# Side-chain swaps in a nanobody directed at a DUF1844 protein

A lone histidine shares a helical stretch with acidic, polar and hydrophobic residues in the target, a DUF1844 domain-containing protein from a Gammaproteobacteria bacterium. The binder was a nanobody (VHH). All structures were predicted, and every effect on binding was computed from their interfaces rather than measured.

Target sequence: MSDEFQLSQQLFEDVKDAIQKHDSRARDDIIAAQYMAALIGLALAQQHMAPPKKRELLDQLGGFAGHVLNEVEQQQMPPPPAQDAFGVWRPGDA

Starting nanobody: QVQLQESGGGLVQAGGSLRLSCAVSGITSSTGPVYWYRQAPGKQRELVAIILFRDLKAYADSAKGRFTISRDNTKNTVYLQMDNLKPEDTAVYYCNAPYRGRQYWGQGTQVTVSS

In silico complex, binder last:
């Protein structure tokens, strides 16, 4: 069994299509994202785990979404200046 | 609190292998994502590999087929096995974990691949 995380544009389109069949206003991507966030909450609520663990999981899922956002935005940004040759990078140093 | 510490870097010839370790403390061992990044001098930091919930994995194109990320929950450690190394893999490698609204980074470990 594959353990590879499989994210694709087609998966995104398929999820949007399913949401739009429920509520055609989800043609707007922000409305669709609200539905996706609500569904994350519903999925976590159904898990058999302690409430603090559910909150931790929710926070980590939000962090993962943030990394995906940052990677997409980085592909749209100009590269850093060529003279930046320092070898150690830390968050907050940008 | 939460601390990440990388190890296992070093000098290796092209075609060789290294295994990096990221020791994680202050987070429960069976929880969420850990990321490996690398940064070469004068270049943007780039994501290399991710291990997610339920040990799902994702790799950058430059790493696919050569690098393997894994986790040992009994040691609270995430590994990056790097095989068939190339000079372009030369960089400082960092592990990173988000936890409770914050981002945690290790100090980095240098990997140098000579031809």

Each variant was made from the best design so far, called the template. Swaps always refer to the nanobody, which is numbered sequentially rather than by an antibody scheme.

## p.Arg100His

The CDR3 swap p.Arg100His was predicted to be harmless but no help. It replaced a long cationic side chain with a mostly neutral ring. Neither design could be placed reliably on the target, and the starting sequence remained the template.

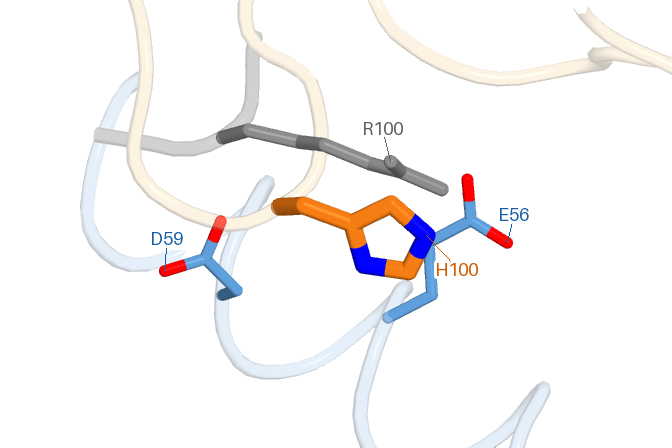
The p.Arg100His swap near target Glu56 and Asp59, with the old side chain in gray, the new one in orange and target residues in blue. In every panel, a dashed line is a polar contact in that particular model; the description keeps to bonds found in a majority of the models.

## p.Tyr35Arg

With p.Tyr35Arg in CDR1, predicted affinity decreased. A flexible, charged side chain replaced an aromatic ring, but without a dependable binding mode the decline could not be traced to a contact.

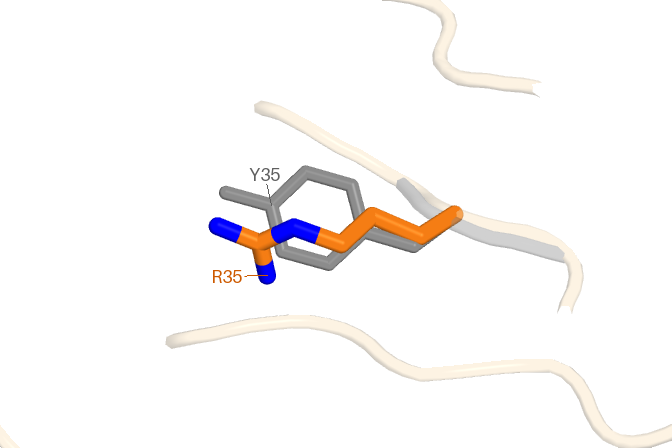
The p.Tyr35Arg swap, with the old binder laid onto the new pose and no target residue close enough to draw.

## p.Phe53Val

The CDR2 variant p.Phe53Val scored below the template. Valine offers less hydrophobic surface than phenylalanine, although the placement was too uncertain to show whether that mattered.

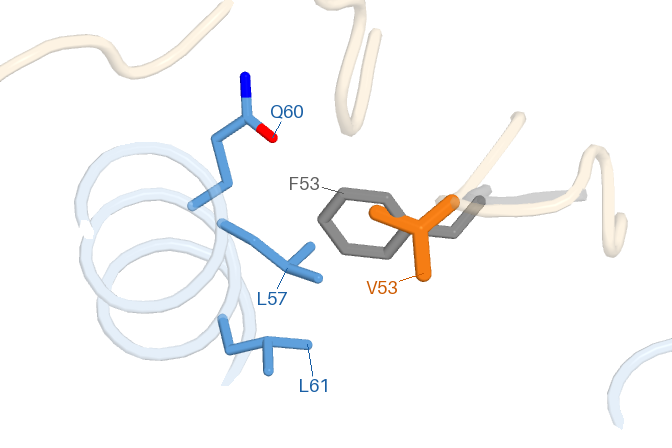
The p.Phe53Val swap beside target Leu57, Gln60 and Leu61.

## p.Gly32Asn + p.Leu52Tyr + p.Asn96Lys

The combination p.Gly32Asn + p.Leu52Tyr + p.Asn96Lys came out behind in the prediction. It enlarged one residue in each CDR and added a positive charge. The complex stayed poorly defined, and no single swap could be blamed.

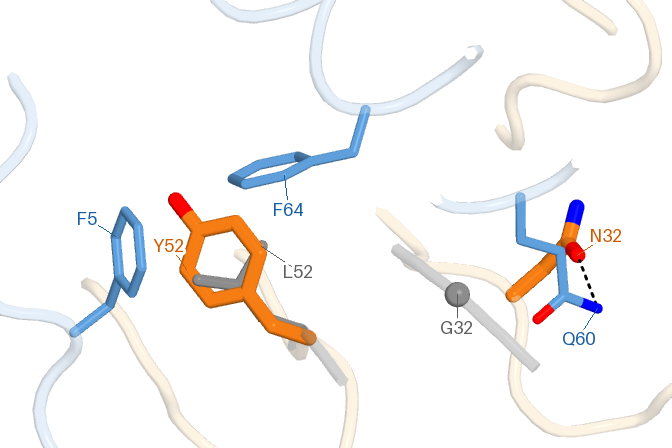
The p.Leu52Tyr and p.Gly32Asn swaps near target Phe5, Gln60 and Phe64, with the old binder laid onto the new pose.

## p.Tyr35Phe + p.Leu52His

The variant p.Tyr35Phe + p.Leu52His was expected to be a weaker binder. CDR1 lost a hydroxyl and CDR2 became more polar, again with no trustworthy contacts to explain the result.

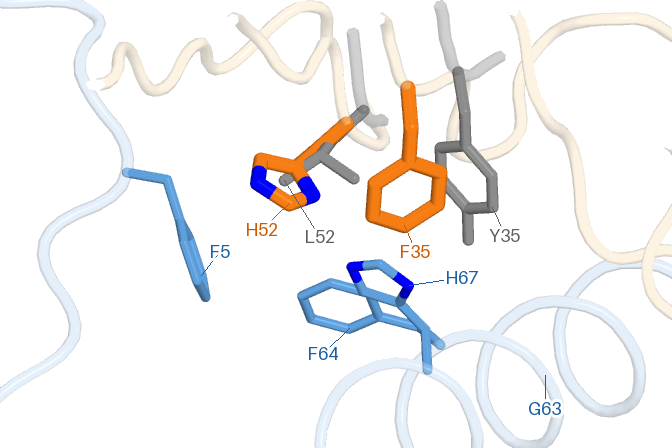
The p.Tyr35Phe and p.Leu52His swaps with target Phe5, Gly63, Phe64 and His67.

## p.Pro98Lys

Predicted affinity increased greatly with p.Pro98Lys in CDR3. For the first time the nanobody adopted a well-defined pose, in which Lys98 lay against target Gly63. Glycine leaves an open patch on a helix, which the aliphatic stem of lysine can plausibly cover. Removing proline may also have freed the CDR3 backbone. This variant became the template.

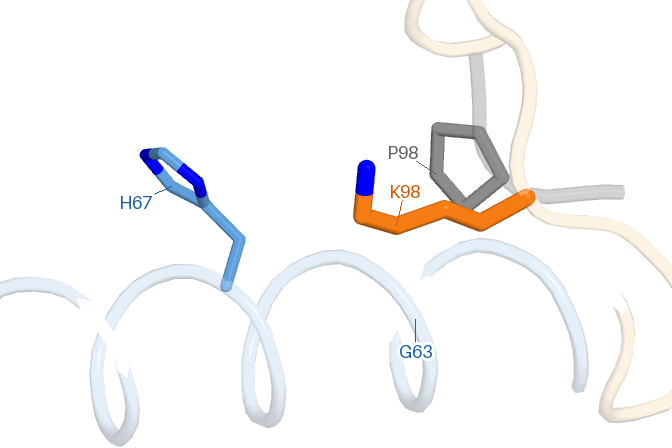
The p.Pro98Lys swap beside target Gly63 and His67.

## p.Asp55Tyr

The CDR2 swap p.Asp55Tyr was predicted to be very harmful. Asp55 had only grazed target Asp3, yet the variant lost its defined pose. So marginal a contact did not explain the loss; aspartate may instead have supported the CDR2 turn.

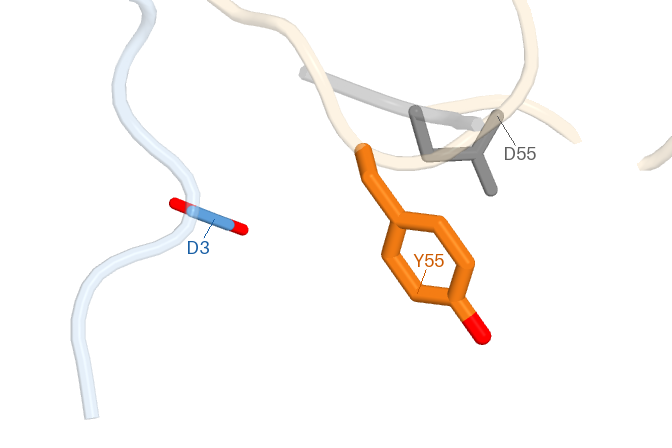
The p.Asp55Tyr swap near target Asp3, with the variant laid onto the earlier design's pose.

## p.Tyr35Ser

The variant p.Tyr35Ser scored far below the template. The CDR1 tyrosine had rested against target Phe64 and His67, and with serine the nanobody could no longer be placed reliably. Serine was probably too short to reach these rings.

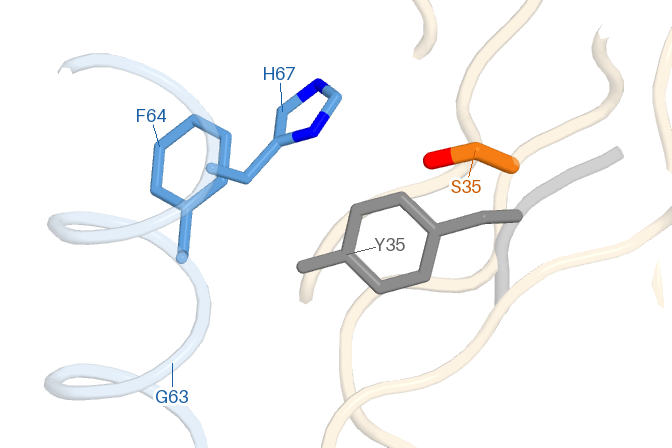
The p.Tyr35Ser swap with target Gly63, Phe64 and His67.

## p.Pro33Met

The CDR1 swap p.Pro33Met came out ahead in the prediction. Proline had leaned on target Gln60, whereas methionine hydrogen-bonded to it through the backbone and also reached target Phe64. A freed backbone amide and a longer hydrophobic side chain could both have helped. Although binder Leu56 lost contact with target Phe5, the swap was carried forward.

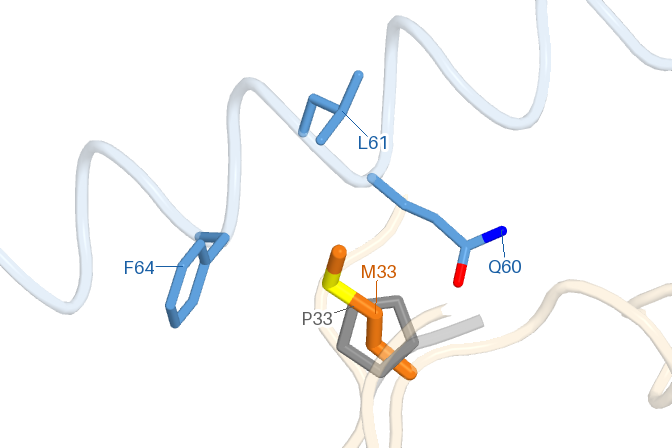
The p.Pro33Met swap beside target Gln60, Leu61 and Phe64.

## p.Thr28Pro + p.Tyr35Glu + p.Leu52Ile

With p.Thr28Pro + p.Tyr35Glu + p.Leu52Ile, predicted affinity decreased sharply. In CDR1, Thr28 had hydrogen-bonded to target Glu56, and Tyr35 had contacted target Phe64 and His67. Leu52 in CDR2 had nestled against target Phe5 and Phe64. No reliable pose remained. A carboxylate beside the aromatic patch was one plausible cause, but the swaps were not separated.

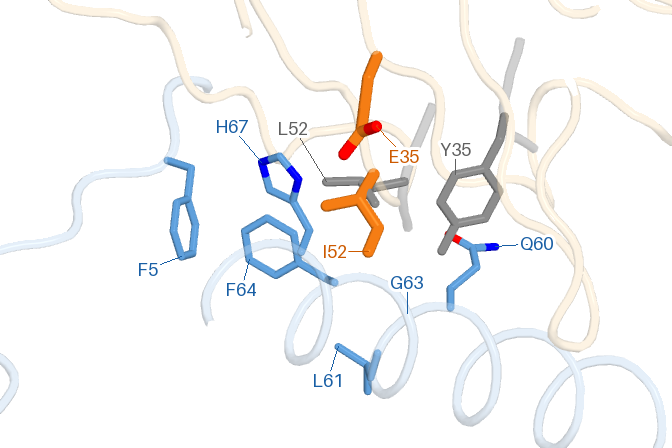
The p.Leu52Ile and p.Tyr35Glu swaps among target residues including Phe5, Phe64 and His67.

## p.Thr31Val

The CDR1 variant p.Thr31Val was expected to be a weaker binder. Threonine had only brushed target Leu57 and Gln60. Valine made a backbone hydrogen bond to Gln60 in a shifted pose, where binder Lys98 left target Gly63 for a salt bridge with Asp59 and a backbone bond to Gln60. Binder Thr28 lost its hydrogen bond to target Glu56, and binder Tyr35 parted from target Phe64. The new polar contacts apparently did not repay the rearrangement.

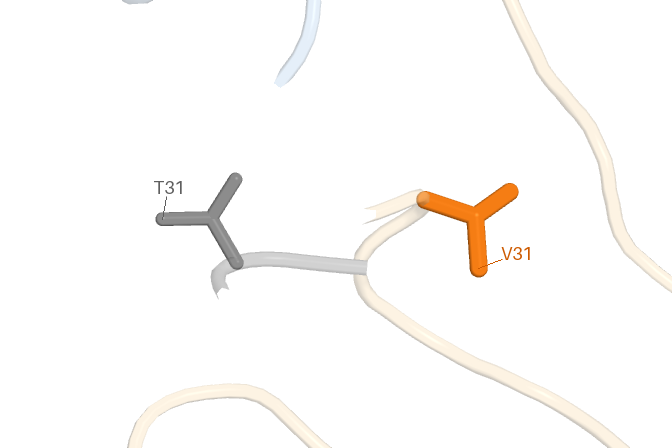
The p.Thr31Val swap, with the old binder laid onto the new pose and no target residue near enough to draw.

## p.Gly32Asn + p.Tyr35Phe

The CDR1 pair p.Gly32Asn + p.Tyr35Phe came out far behind in the prediction. Asn32 pressed against and hydrogen-bonded to target Gln60, which glycine had scarcely reached. Phe35 retained target His67 but lost Phe64, and binder Thr28 lost its hydrogen bond to target Glu56. Either crowding at position 32 or the missing hydroxyl could have been responsible.

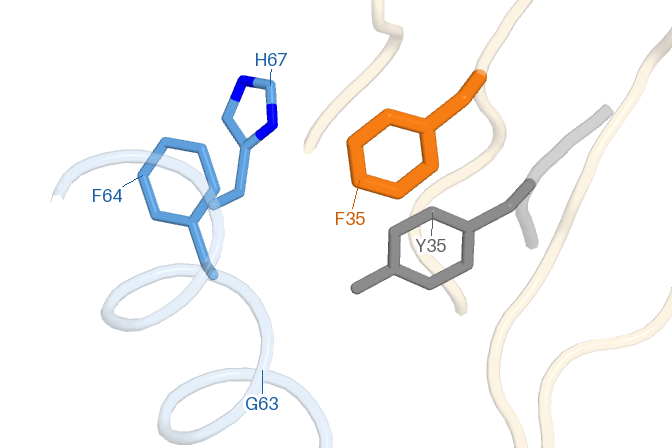
The p.Tyr35Phe swap with target Gly63, Phe64 and His67.

## p.Ala58Met

The CDR2 swap p.Ala58Met scored level with the template and was not retained. Alanine had hardly reached target Phe5, while methionine contacted both Phe5 and Phe64. Binder Leu56 regained target Phe5, but binder Tyr35 lost target Phe64, suggesting that packing was redistributed with no net gain.

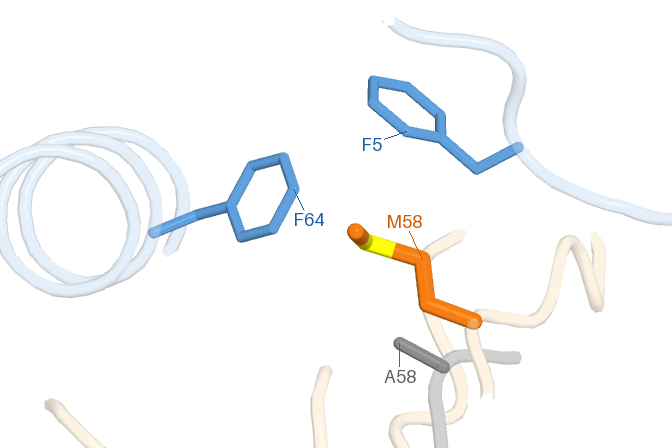
The p.Ala58Met swap beside target Phe5 and Phe64.

## p.Ser30Glu + p.Gly32Ala + p.Tyr99Gly

The variant p.Ser30Glu + p.Gly32Ala + p.Tyr99Gly was expected to be a stronger binder and became the template. In CDR1, Glu30 formed a salt bridge with target Lys53 where serine had lacked a stable partner, and Ala32, like glycine, only skimmed target Gln60.

In CDR3, removing Tyr99 gave up packing and a hydrogen bond with target Glu56, leaving glycine in faint contact with target Asp59 and Gly63. Binder Arg100, however, gained a backbone-to-backbone hydrogen bond with Asp59, and binder Leu56 returned to target Phe5. Charge pairing and a closer CDR3 approach may both have contributed.

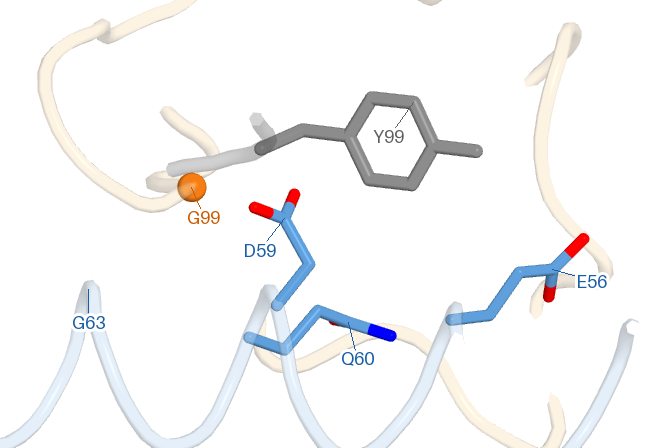
The p.Tyr99Gly swap with target Glu56, Asp59, Gln60 and Gly63.

## p.Thr28Arg + p.Leu56Phe

Together, p.Thr28Arg + p.Leu56Phe were predicted to be very harmful. Thr28 in CDR1 had by now only lightly touched target Lys53 and Glu56, while Leu56 in CDR2 had sat against target Asp3 and Phe5. The pose became unreliable, perhaps because arginine was repelled by Lys53 or because phenylalanine fitted the target loop poorly.

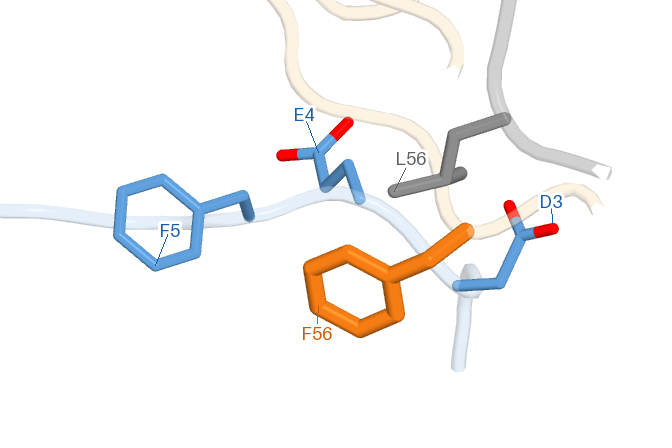
The p.Leu56Phe swap beside target Asp3, Glu4 and Phe5.

## p.Gln103Glu

Predicted affinity was essentially unchanged by p.Gln103Glu. Neither residue at this CDR3 position engaged the target consistently, so the added charge presumably had little to act on. The template was kept.

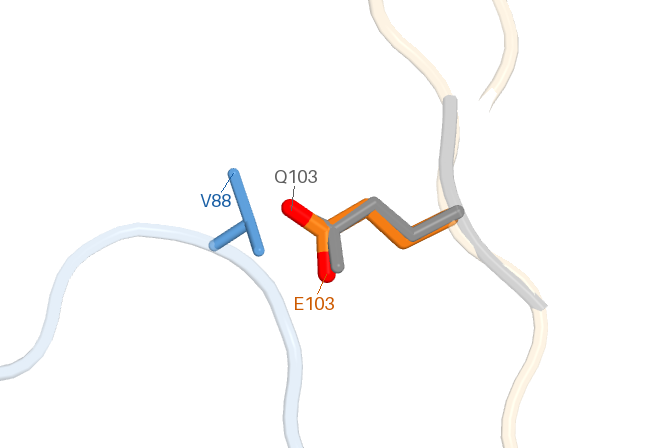
The p.Gln103Glu swap and target Val88, with the old binder laid onto the new pose.

## p.Arg100Val + p.Gly101Lys

The CDR3 pair p.Arg100Val + p.Gly101Lys scored above the template and was carried forward. Val100 kept a backbone hydrogen bond to target Asp59, though not arginine's backbone-to-backbone one, and settled against target Gly62. A compact hydrophobic side chain may suit that flat part of the helix. Position 101 made no lasting contact before or after, but an indirect contribution could not be excluded. Elsewhere, binder Lys57 gained packing against target Asp3.

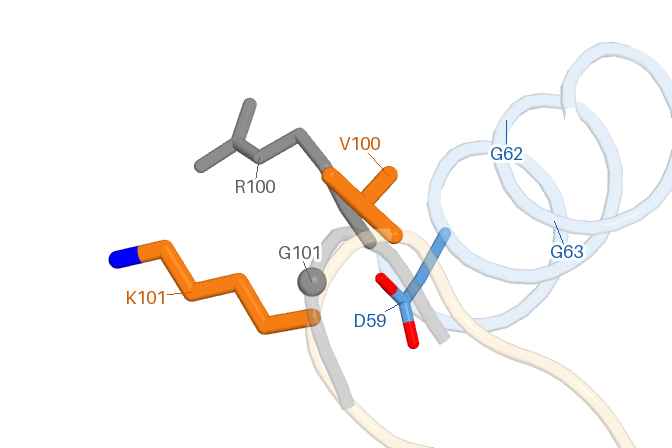
The p.Arg100Val and p.Gly101Lys swaps with target Asp59, Gly62 and Gly63.

## p.Tyr35Asn + p.Ala58Pro + p.Val100Ala

The variant p.Tyr35Asn + p.Ala58Pro + p.Val100Ala was expected to be a much weaker binder. It removed the CDR1 ring that met target His67 and trimmed the CDR3 side chain covering target Gly62. Ala58 had lacked a stable contact, but proline could have distorted CDR2. No dependable pose remained to distinguish these causes.

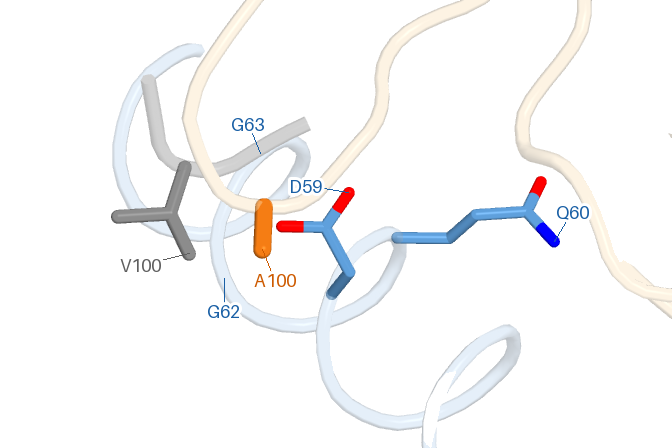
The p.Val100Ala swap near target Asp59, Gln60, Gly62 and Gly63, with the variant laid onto the earlier design's pose.

## p.Thr31Val + p.Met33Asn + p.Lys98Glu

The combination p.Thr31Val + p.Met33Asn + p.Lys98Glu scored far below the template. In CDR1, Val31 kept target Lys53 and met Glu56 but lost Leu57 and Gln60. Asn33 hydrogen-bonded to target Gln60 but lacked methionine's packing against Gln60 and Phe64. Glu98 in CDR3 retained target Gly63 and His67 and added a hydrogen bond to the latter.

The pose shifted: binder Tyr37 replaced Leu47 and Ile50 at target His67, binder Leu47 moved to target Phe86, and binder Phe53 left target Gln60. Lost packing probably outweighed the new hydrogen bonds.

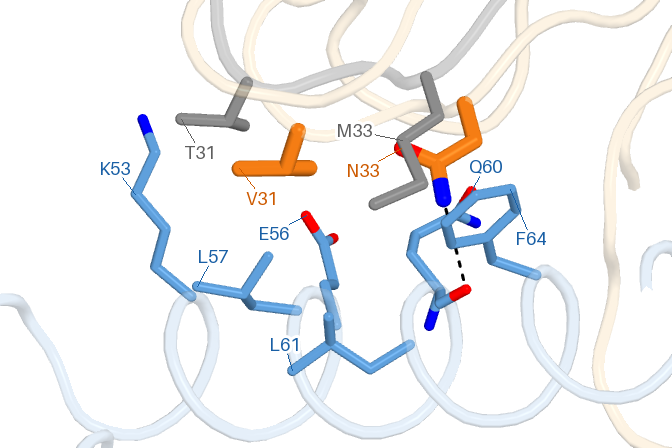
The p.Thr31Val and p.Met33Asn swaps among target residues including Lys53, Leu57, Gln60 and Phe64.

## The final design

The best design was the template established by p.Arg100Val + p.Gly101Lys. In full, it carried p.Ser30Glu + p.Gly32Ala + p.Pro33Met + p.Pro98Lys + p.Tyr99Gly + p.Arg100Val + p.Gly101Lys. It had a confidently modelled interface and was expected to be a far stronger binder than the start.

Final nanobody: QVQLQESGGGLVQAGGSLRLSCAVSGITSETAMVYWYRQAPGKQRELVAIILFRDLKAYADSAKGRFTISRDNTKNTVYLQMDNLKPEDTAVYYCNAKGVKRQYWGQGTQVTVSS

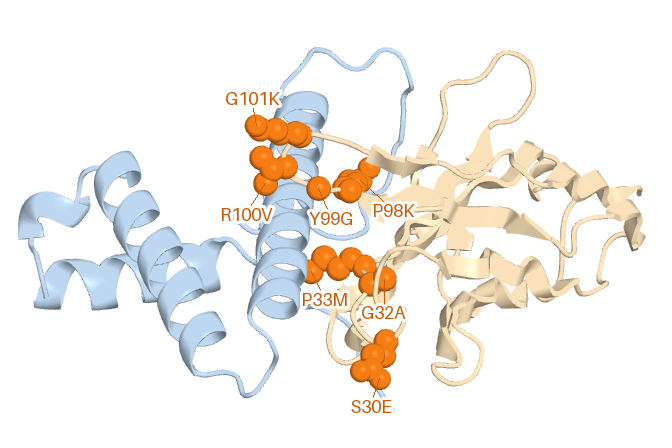
The final complex, with the target in pale blue, the binder in pale orange and side chains that differ from the start as orange spheres.

## What the target wants from a binder

The predictions favored close packing along the target helix. The best-isolated evidence supported binder Lys98, a long side chain over target Gly63 and His67, and binder Met33, a flexible hydrophobic residue at target Gln60 and Phe64 with a backbone free to hydrogen-bond. Around them, binder Tyr35, Ile50 and framework Leu47 met target His67. Binder Leu52 covered target Phe5 and Phe64, binder Phe53 lay across target Leu57, Gln60 and Leu61, and the compact binder Val100 covered target Gly62.

At the edges, the favored design paired opposite charges: binder Glu30 with target Lys53, binder Lys57 with target Asp3, and binder framework Lys64 with target Glu4. The same target loop was also held by the binder's Leu56 side chain and Lys57 backbone.

The predictions disfavored valine at binder positions 31 and 53, tyrosine at 55, and every variant that replaced Tyr35, although most of the Tyr35 variants carried other swaps. Extra hydrogen bonds or salt bridges brought no predicted benefit when they came with a shifted pose and lost packing.